The target is an EthD domain-containing protein from Sphingomonadaceae.

Target sequence: MTVTVITLLKRRQGMSPQDFRAYYEGNHRKIGEAVLSGYATRYVRRYLTPMDGIDEPFDFDVVMEIDFPDEPTRDACFAALGDPQTLAMIVEDEEKLFDRSRIRTFTVTESASVMAR

Starting nanobody, numbered sequentially along its chain: QVQLVETGGGLVQAGGSLRLSCAASGRTSSIQYMAWFRQAPGTEREFVALISLRGGTKYADSVKGRFVISRDNDKNMAYLQMNSLKSEDTAIYYCGANLGSGSFFPYRRERYPYWGQGTQVTVSS

Backbone model:
């Protein structure tokens, strides 16, 4: 059974949404791919646009999803990310694009409806 | 890149109170969790309390209701108010810092790459 981790992310102050997306997809994504390789089955960045066109100060810019085949694999991945050298490298790059005070990570329990056609 | 210095340890009578302080310096804006651990002679360093950057807290069962952790992000300080002290609280208390924003099990000592030198707390009967 697939297990999912969701992370909510906000771009750092002074960064436009365009520059944020360009940096994330051109730089930080590659770090994410490297450290998640061998563990994750899916690594998704969902860039959010407010439906009403209004930027609210508490909005997030990205809902990021990582899927794993099972909990032991997820736990092993996050343990590996905690290696001091690996963590320092990740934190240094996070500071270039994210407001790190706004990063929030969740495990997910899913309940799905079957929709009528 | 983070240095931690604990103060406030000492000798106190059972039932008494003590307040520990931890001063962080260096790259303090990177600290997601600050924590207190303790170590009695012949034991492993054990979790006491933690506080997140946003003020969320977690306590070991043995100290719940007696100890209060707090954090002043502007001063880069963490505090541990220890009330109703017992002889089994006697230990060296260590302050730790964890930079990981998505840490599972932030109460595990392996999550803390930075530590202070420790401060002795002795509870006499």
């Amino acid at each position: 059974m697939t297990v999912t981790v969701i992370t909510l992310l906000k771009r750092r102050q002074g960064m436009s949404p365009q520059d944020f997306r360009a940096y994330y997809e051109g730089n930080h994504r590659k770090i994410g791919e490297a450290v998640l390789s061998g563990y994750a089955t899916r690594y998704v960045r969902r860039y959010l646009t407010p439906m009403d066109g209004i930027d609210e100060p508490f909005d997030f810019d990205v809902v990021m999803e990582i899927d794993f085949p099972d909990e032991p694999t997820r736990d092993a991945c996050f343990a590996a990310l905690g290696d001091p050298q690996t963590l320092a490298m990740i934190v240094e790059d996070e500071e270039k694009l994210f407001d790190r005070s706004r990063i929030r990570t969740f495990t997910v329990t899913e309940s799905a409806s079957v929709m009528a056609r | 890149q983070v240095q931690l210095v604990e103060t406030g340890g000492g000798l106190v009578q059972a039932g008494g109170s003590l307040r520990l302080s931890c001063a962080a310096s260096g790259r303090t804006s990177s600290i997601q969790y600050m924590a207190w651990f303790r170590q009695a002679p012949g034991t492993e360093r054990e979790f006491v309390a933690l506080i997140s950057l946003r003020g969320g807290t977690k306590y070991a069962d043995s100290v719940k209701g007696r100890f209060v952790i707090s954090r002043d992000n502007d001063k880069n300080m963490a505090y541990l108010q220890m009330n109703s002290l017992k002889s089994e609280d006697t230990a060296i208390y260590y302050c730790g810092a964890n930079l990981g924003s998505g840490s599972f099990f932030p109460y595990r000592r392996e999550r803390y790459p930075y530590w202070g030198q420790g401060t002795q707390v002795t509870v006499s009967s």

All structures and binding outcomes here are predictions, with no experimental measurements behind them.

## Trial 1: G100A, G102W

Both glycines lie in the binder's CDR3, where G100 grazes target L87 and G102 grazes target F78 and T105. The variant is predicted to bind better and becomes the running best. A100 still only brushes L87, but W102 packs against target F78, L81, L87 and I90. Covering this hydrophobic, helical patch with a large ring probably drives the gain, although neither swap is tested alone.

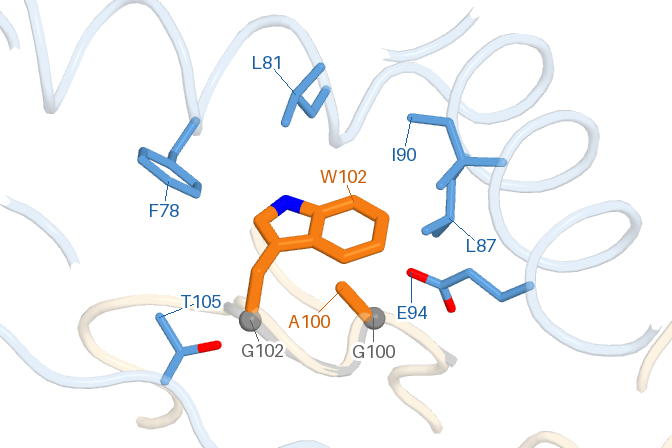
G102W and G100A near target F78, L81, L87 and I90, with old side chains gray, new ones orange and target residues blue. Dashes in these pictures mark polar contacts in a single prediction; the text counts only contacts that most of the models share.

## Trial 2: S30G, S101D

Binder S30, in CDR1, hydrogen-bonds to target E95 and, through backbone, to target R100. Binder S101, in CDR3, rests against target I103. Predicted binding is impaired. G30 loses the E95 bond, while D101 forms a salt bridge with R100 but sits near target E94. The lost bond and the repulsion between acids may outweigh the bridge.

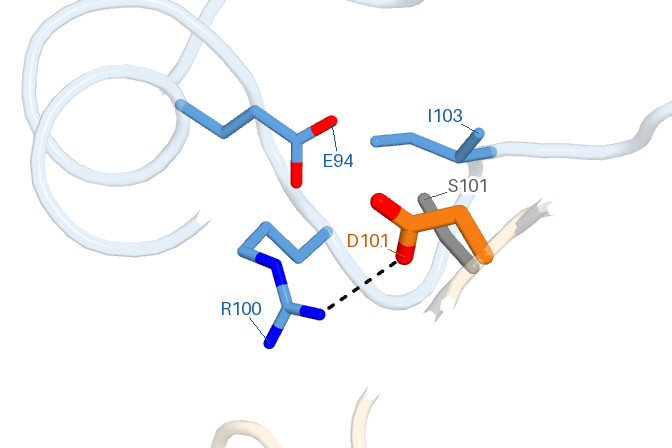
S101D with target E94, R100 and I103.

## Trial 3: S30H, F104L, P113S

Binder S30 bonds to target E95 and R100. In CDR3, F104 packs against target V5, R74, F78 and T107, and P113 skims P84 and L87. The model expects essentially unaltered binding, so the running best stands. H30 keeps both bonds and adds packing on target V91 and E95, L104 retains only R74 and F78, and S113 makes little contact. Gains and losses may cancel.

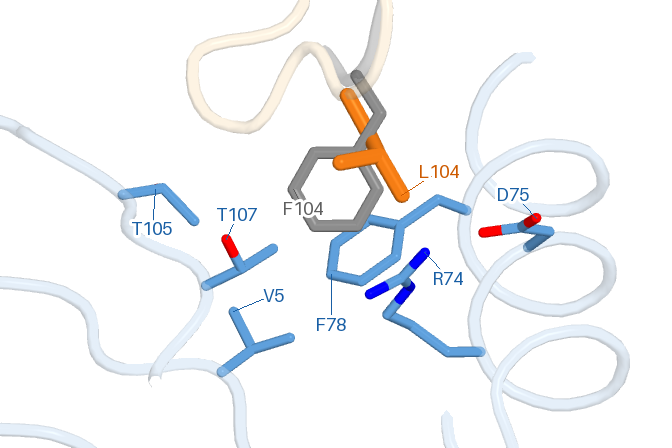
F104L with target V5, R74, F78 and T107.

## Trial 4: S101Q, P113L

Binder S101 contacts target I103, and P113 lightly touches target P84 and L87. This variant is predicted to bind worse. Q101 adds a hydrogen bond to target E94, and L113 packs on P84 and L87. These added contacts do not explain the decline.

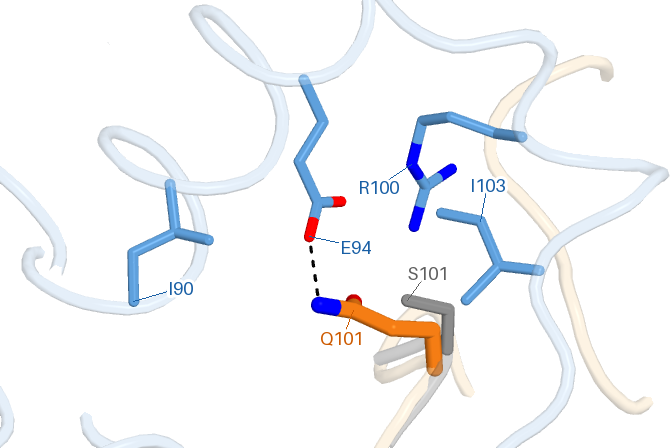
S101Q with target I90, E94, R100 and I103.

## Trial 5: R54K, S101Y

In CDR2, binder R54 lies against target R104 despite their like charges, while binder S101 touches target I103. Modelled binding is impaired. K54 hydrogen-bonds to the backbone of target S101 and I103, and Y101 bonds to target E94 and packs on E94 and I103. The contacts look favorable, leaving the cause unclear.

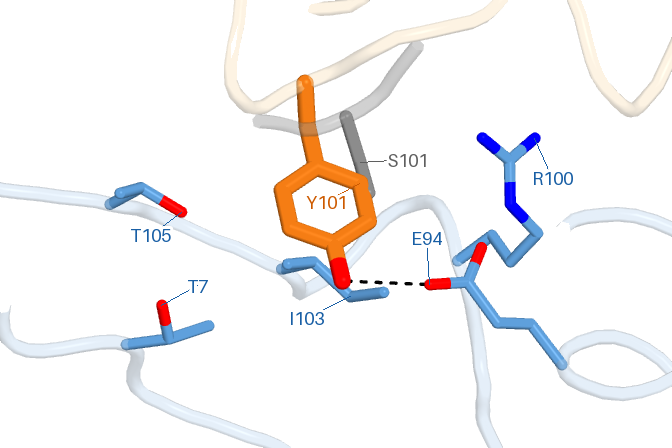
S101Y with target T7, E94, R100, I103 and T105.

## Trial 6: Q32D, L99Y, W102V

Binder Q32 in CDR1 and L99 in CDR3 both make hydrogen bonds involving backbone with target R100, and W102 covers the hydrophobic patch. The model expects greatly diminished binding and finds no reliable pose. Valine is probably too small to replace the tryptophan, but either swap near R100 could also contribute.

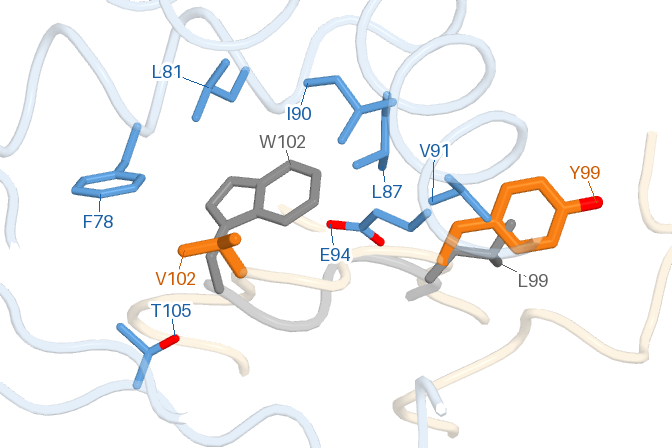
W102V and L99Y with target F78, L81, L87, I90 and V91.

## Trial 7: A100V, W102H

Binder A100 grazes target L87, and W102 packs on target F78, L81, L87 and I90. The variant is predicted to bind far worse, with no dependable placement on the target. The smaller, more polar histidine likely suits this patch poorly, and the branched valine may crowd the loop.

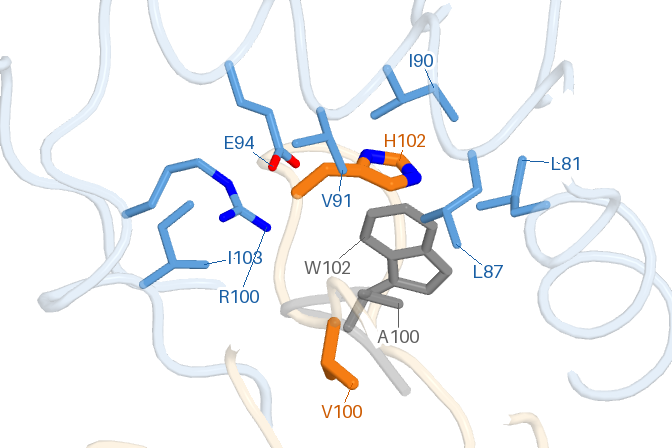
W102H and A100V, laid onto the earlier design's pose, with target L81, L87, I90 and V91.

## Trial 8: S30T, F104L

Binder S30 bonds to target E95 and R100, while F104 contacts target V5, R74, F78 and T107. Predicted binding is improved, and both swaps join the running best. T30 gives up the E95 bond but keeps the backbone bond to R100 and packs on target V91. L104 holds R74 and F78, and binder S101 gains a hydrogen bond to target E94. Threonine's extra methyl may suit V91, though trial 3 shows similar contacts without a gain.

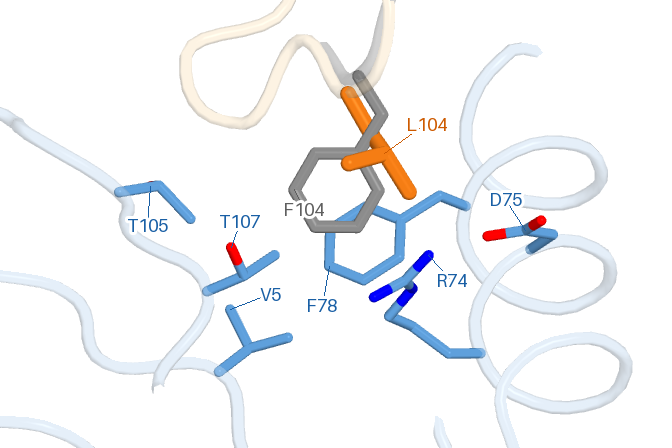
F104L with target V5, R74, D75, F78 and T107.

## Trial 9: S103D, P106Q

Neither S103 nor P106, both in the binder's CDR3, touches the target consistently. The model expects diminished binding. The replacements also make no lasting contact, but binder S101 loses its hydrogen bonds to target E94 and R100, while binder R111 gains one to the target F78 backbone. Removing proline's rigidity or adding a charge may shift the loop.

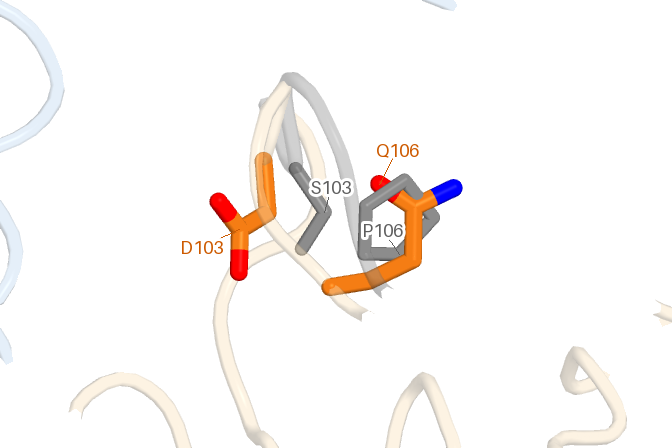
S103D and P106Q, with no target residue close enough to draw.

## Trial 10: R27Y, A100S

Binder R27, in CDR1, forms salt bridges with target E92 and E95, and A100 grazes target L87. This variant is predicted to bind worse. Y27 makes no stable contact, S100 still just brushes L87, and binder T30 loses its packing on target V91. The missing charge pairs are a plausible cause, since neutral tyrosine cannot replace them.

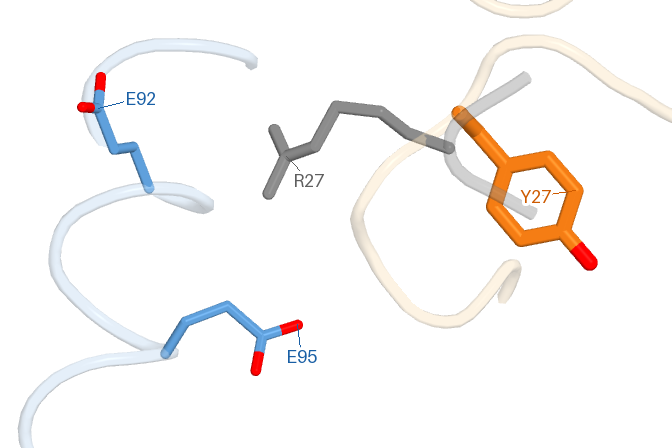
R27Y with target E92 and E95.

## Trial 11: S101Q, F105L

Binder S101 hydrogen-bonds to target E94 and R100 and packs on I103, while F105 in CDR3 skims target R74 and D75. Computed binding is severely impaired. Q101 bonds to the R100 backbone and keeps I103 but loses E94, and L105 has no persistent contact. Glutamine accompanies a decline in trial 4 even with an E94 bond, so that loss is at most a partial explanation.

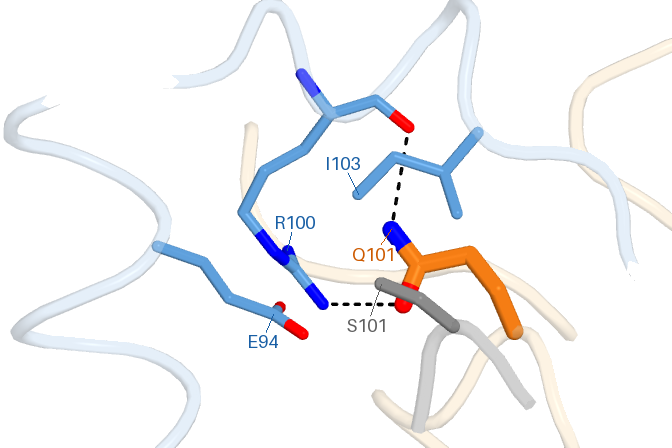
S101Q with target E94, R100 and I103.

## Trial 12: Q32H, L53I, S103D

Binder Q32 packs on target R100 and bonds to its backbone, L53 in CDR2 rests on target S101, and binder S103 has no regular contact. The model expects much weaker binding. The new residues preserve this pattern, but elsewhere the binder loses its R27 bridge to target E95, T30 packing on V91 and W102 packing on L87. Other contacts appear, suggesting an unfavorable shift across the interface that cannot be assigned to one swap.

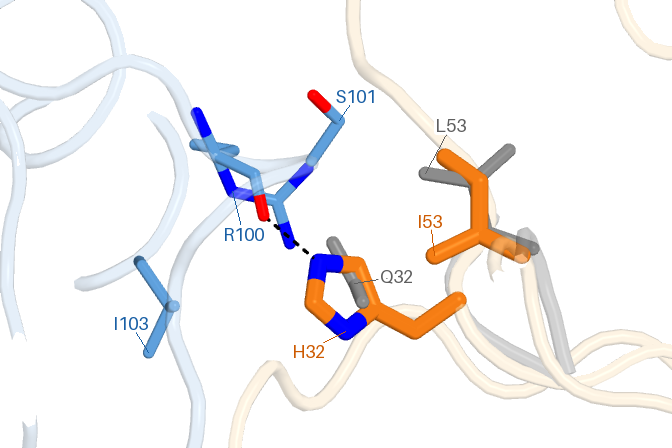
Q32H and L53I with target R100, S101 and I103.

## Trial 13: L99S, A100T, W102F

Binder L99 packs on target L87 and makes a backbone bond with R100, A100 grazes L87, and W102 spans the hydrophobic patch. The variant is predicted to bind far worse, and its pose is unresolved. Serine and phenylalanine both offer less nonpolar surface than the residues they replace, which may loosen the hold around L87.

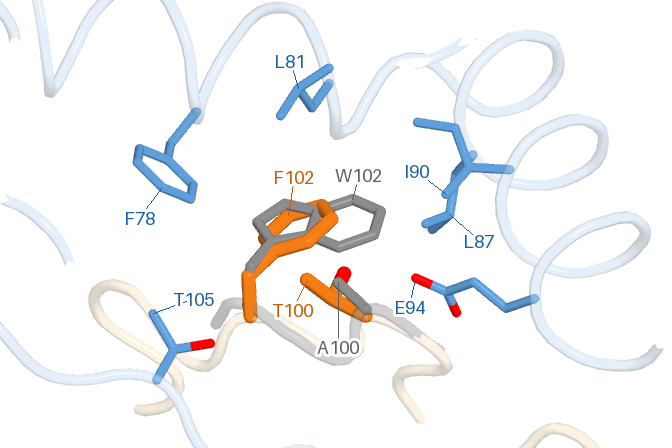
W102F and A100T with target F78, L81, L87 and I90.

## Trial 14: S101Q, W102Y

Binder S101 contacts target E94, R100 and I103, next to W102 on the hydrophobic patch. Predicted binding is heavily impaired, and no credible pose emerges. Tyrosine may match the patch less well than tryptophan's fused rings, but Q101, also present in trials 4 and 11, could share responsibility.

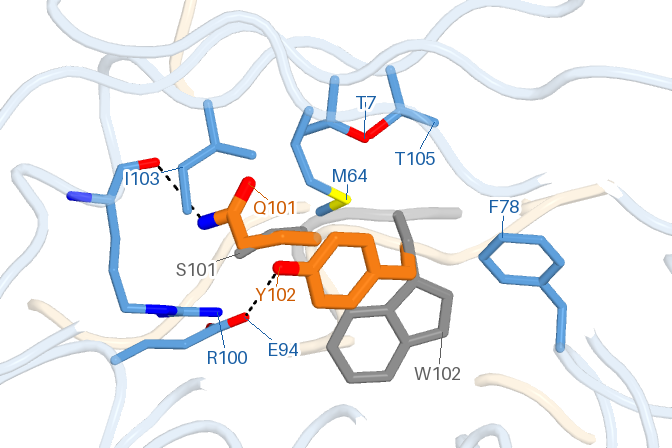
W102Y and S101Q with target F78, E94, R100 and I103.

## Trial 15: Q32H, S101W, R111F

Binder Q32 contacts target R100, binder S101 bonds to E94 and R100 and touches I103, and R111 in CDR3 has no lasting contact. The model expects improved binding, and all three swaps enter the running best. W101 packs on target T7, E94, I103 and T105 and hydrogen-bonds to E94. H32 keeps the R100 backbone bond, and F111 makes no sustained contact. Binder S29 gains bonds to target E95 and R100, while the R27 bridge to E95 and T30 packing on V91 disappear.

Tryptophan plausibly helps by reaching the target's strand residues T7 and T105, which Y101 does not pack against, while still donating a hydrogen bond. Its contribution is not isolated, however.

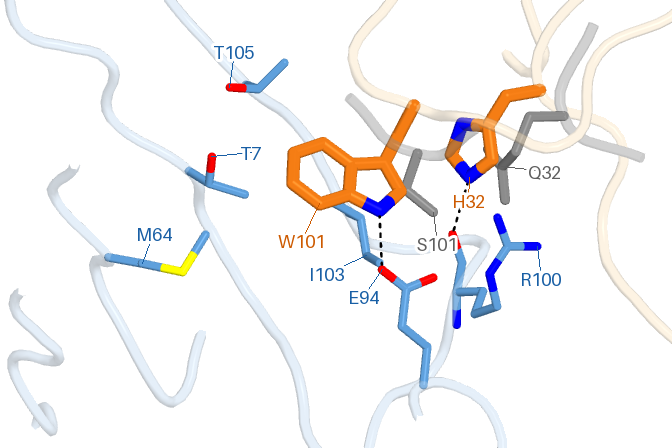
S101W and Q32H with target T7, E94, R100, I103 and T105.

## Trial 16: S52N, L53I, S103D

Binder S52 in CDR2 and S103 in CDR3 lack consistent contacts, while L53 packs on target S101. The variant is predicted to bind about the same and is not carried forward. N52 and D103 stay out of steady contact, I53 only brushes target S101, and binder L104 trades target D75 and F78 for R74. L53I and S103D also occur in trial 12, so their effect may depend on the surrounding sequence.

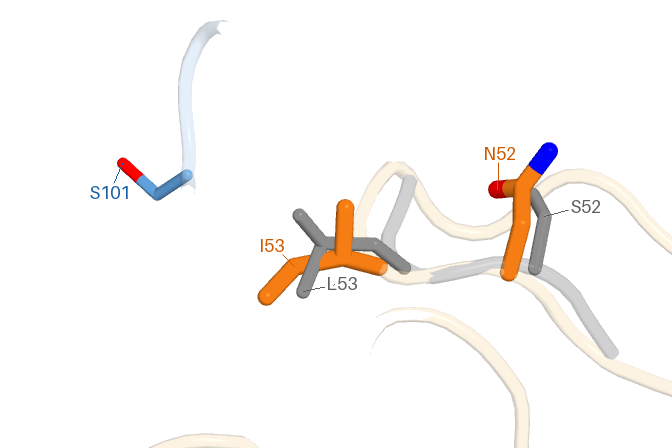
L53I and S52N with target S101.

## What the predictions favor

The best design comes from trial 15 and carries S30T, Q32H, G100A, S101W, G102W, F104L and R111F. It is predicted to bind far better than the start, with moderate confidence in the modelled interface.

Final sequence: QVQLVETGGGLVQAGGSLRLSCAASGRTSTIHYMAWFRQAPGTEREFVALISLRGGTKYADSVKGRFVISRDNDKNMAYLQMNSLKSEDTAIYYCGANLAWWSLFPYRREFYPYWGQGTQVTVSS

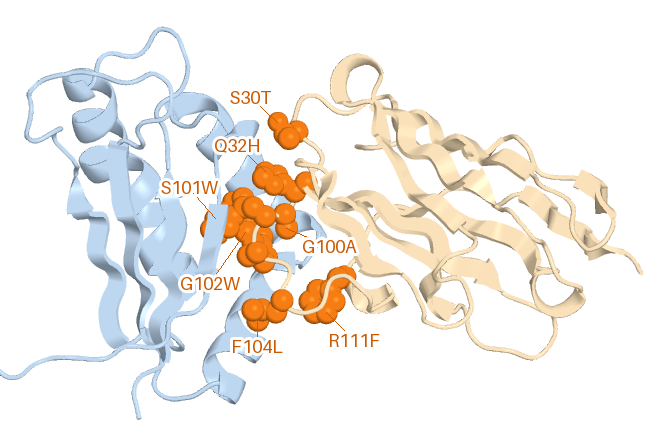
The final complex, with the target pale blue, the binder pale orange and side chains that differ from the start as orange spheres.

The predictions favor two adjacent tryptophans in CDR3. Binder W102 supplies a broad nonpolar surface for target F78, L81, L87 and I90, while W101 packs against T7, I103 and T105 and bonds to E94. Leucines at binder 99 and 104 add hydrophobic contact with target V91 and F78, respectively.

Hydrogen bonds complete the modelled interface. Small hydroxyl-bearing S29 engages target E95 and R100, binder T30, H32 and L99 bond with R100 through backbone groups, and binder R54 reaches the backbone of target S101 and I103.

The predictions disfavor replacing W102 with valine, histidine, phenylalanine or tyrosine, and placing aspartate, glutamine or tyrosine at binder 101. They also advise caution with binder R27 and P106. Each of these changes is tested only alongside others, so the individual preferences remain inferences.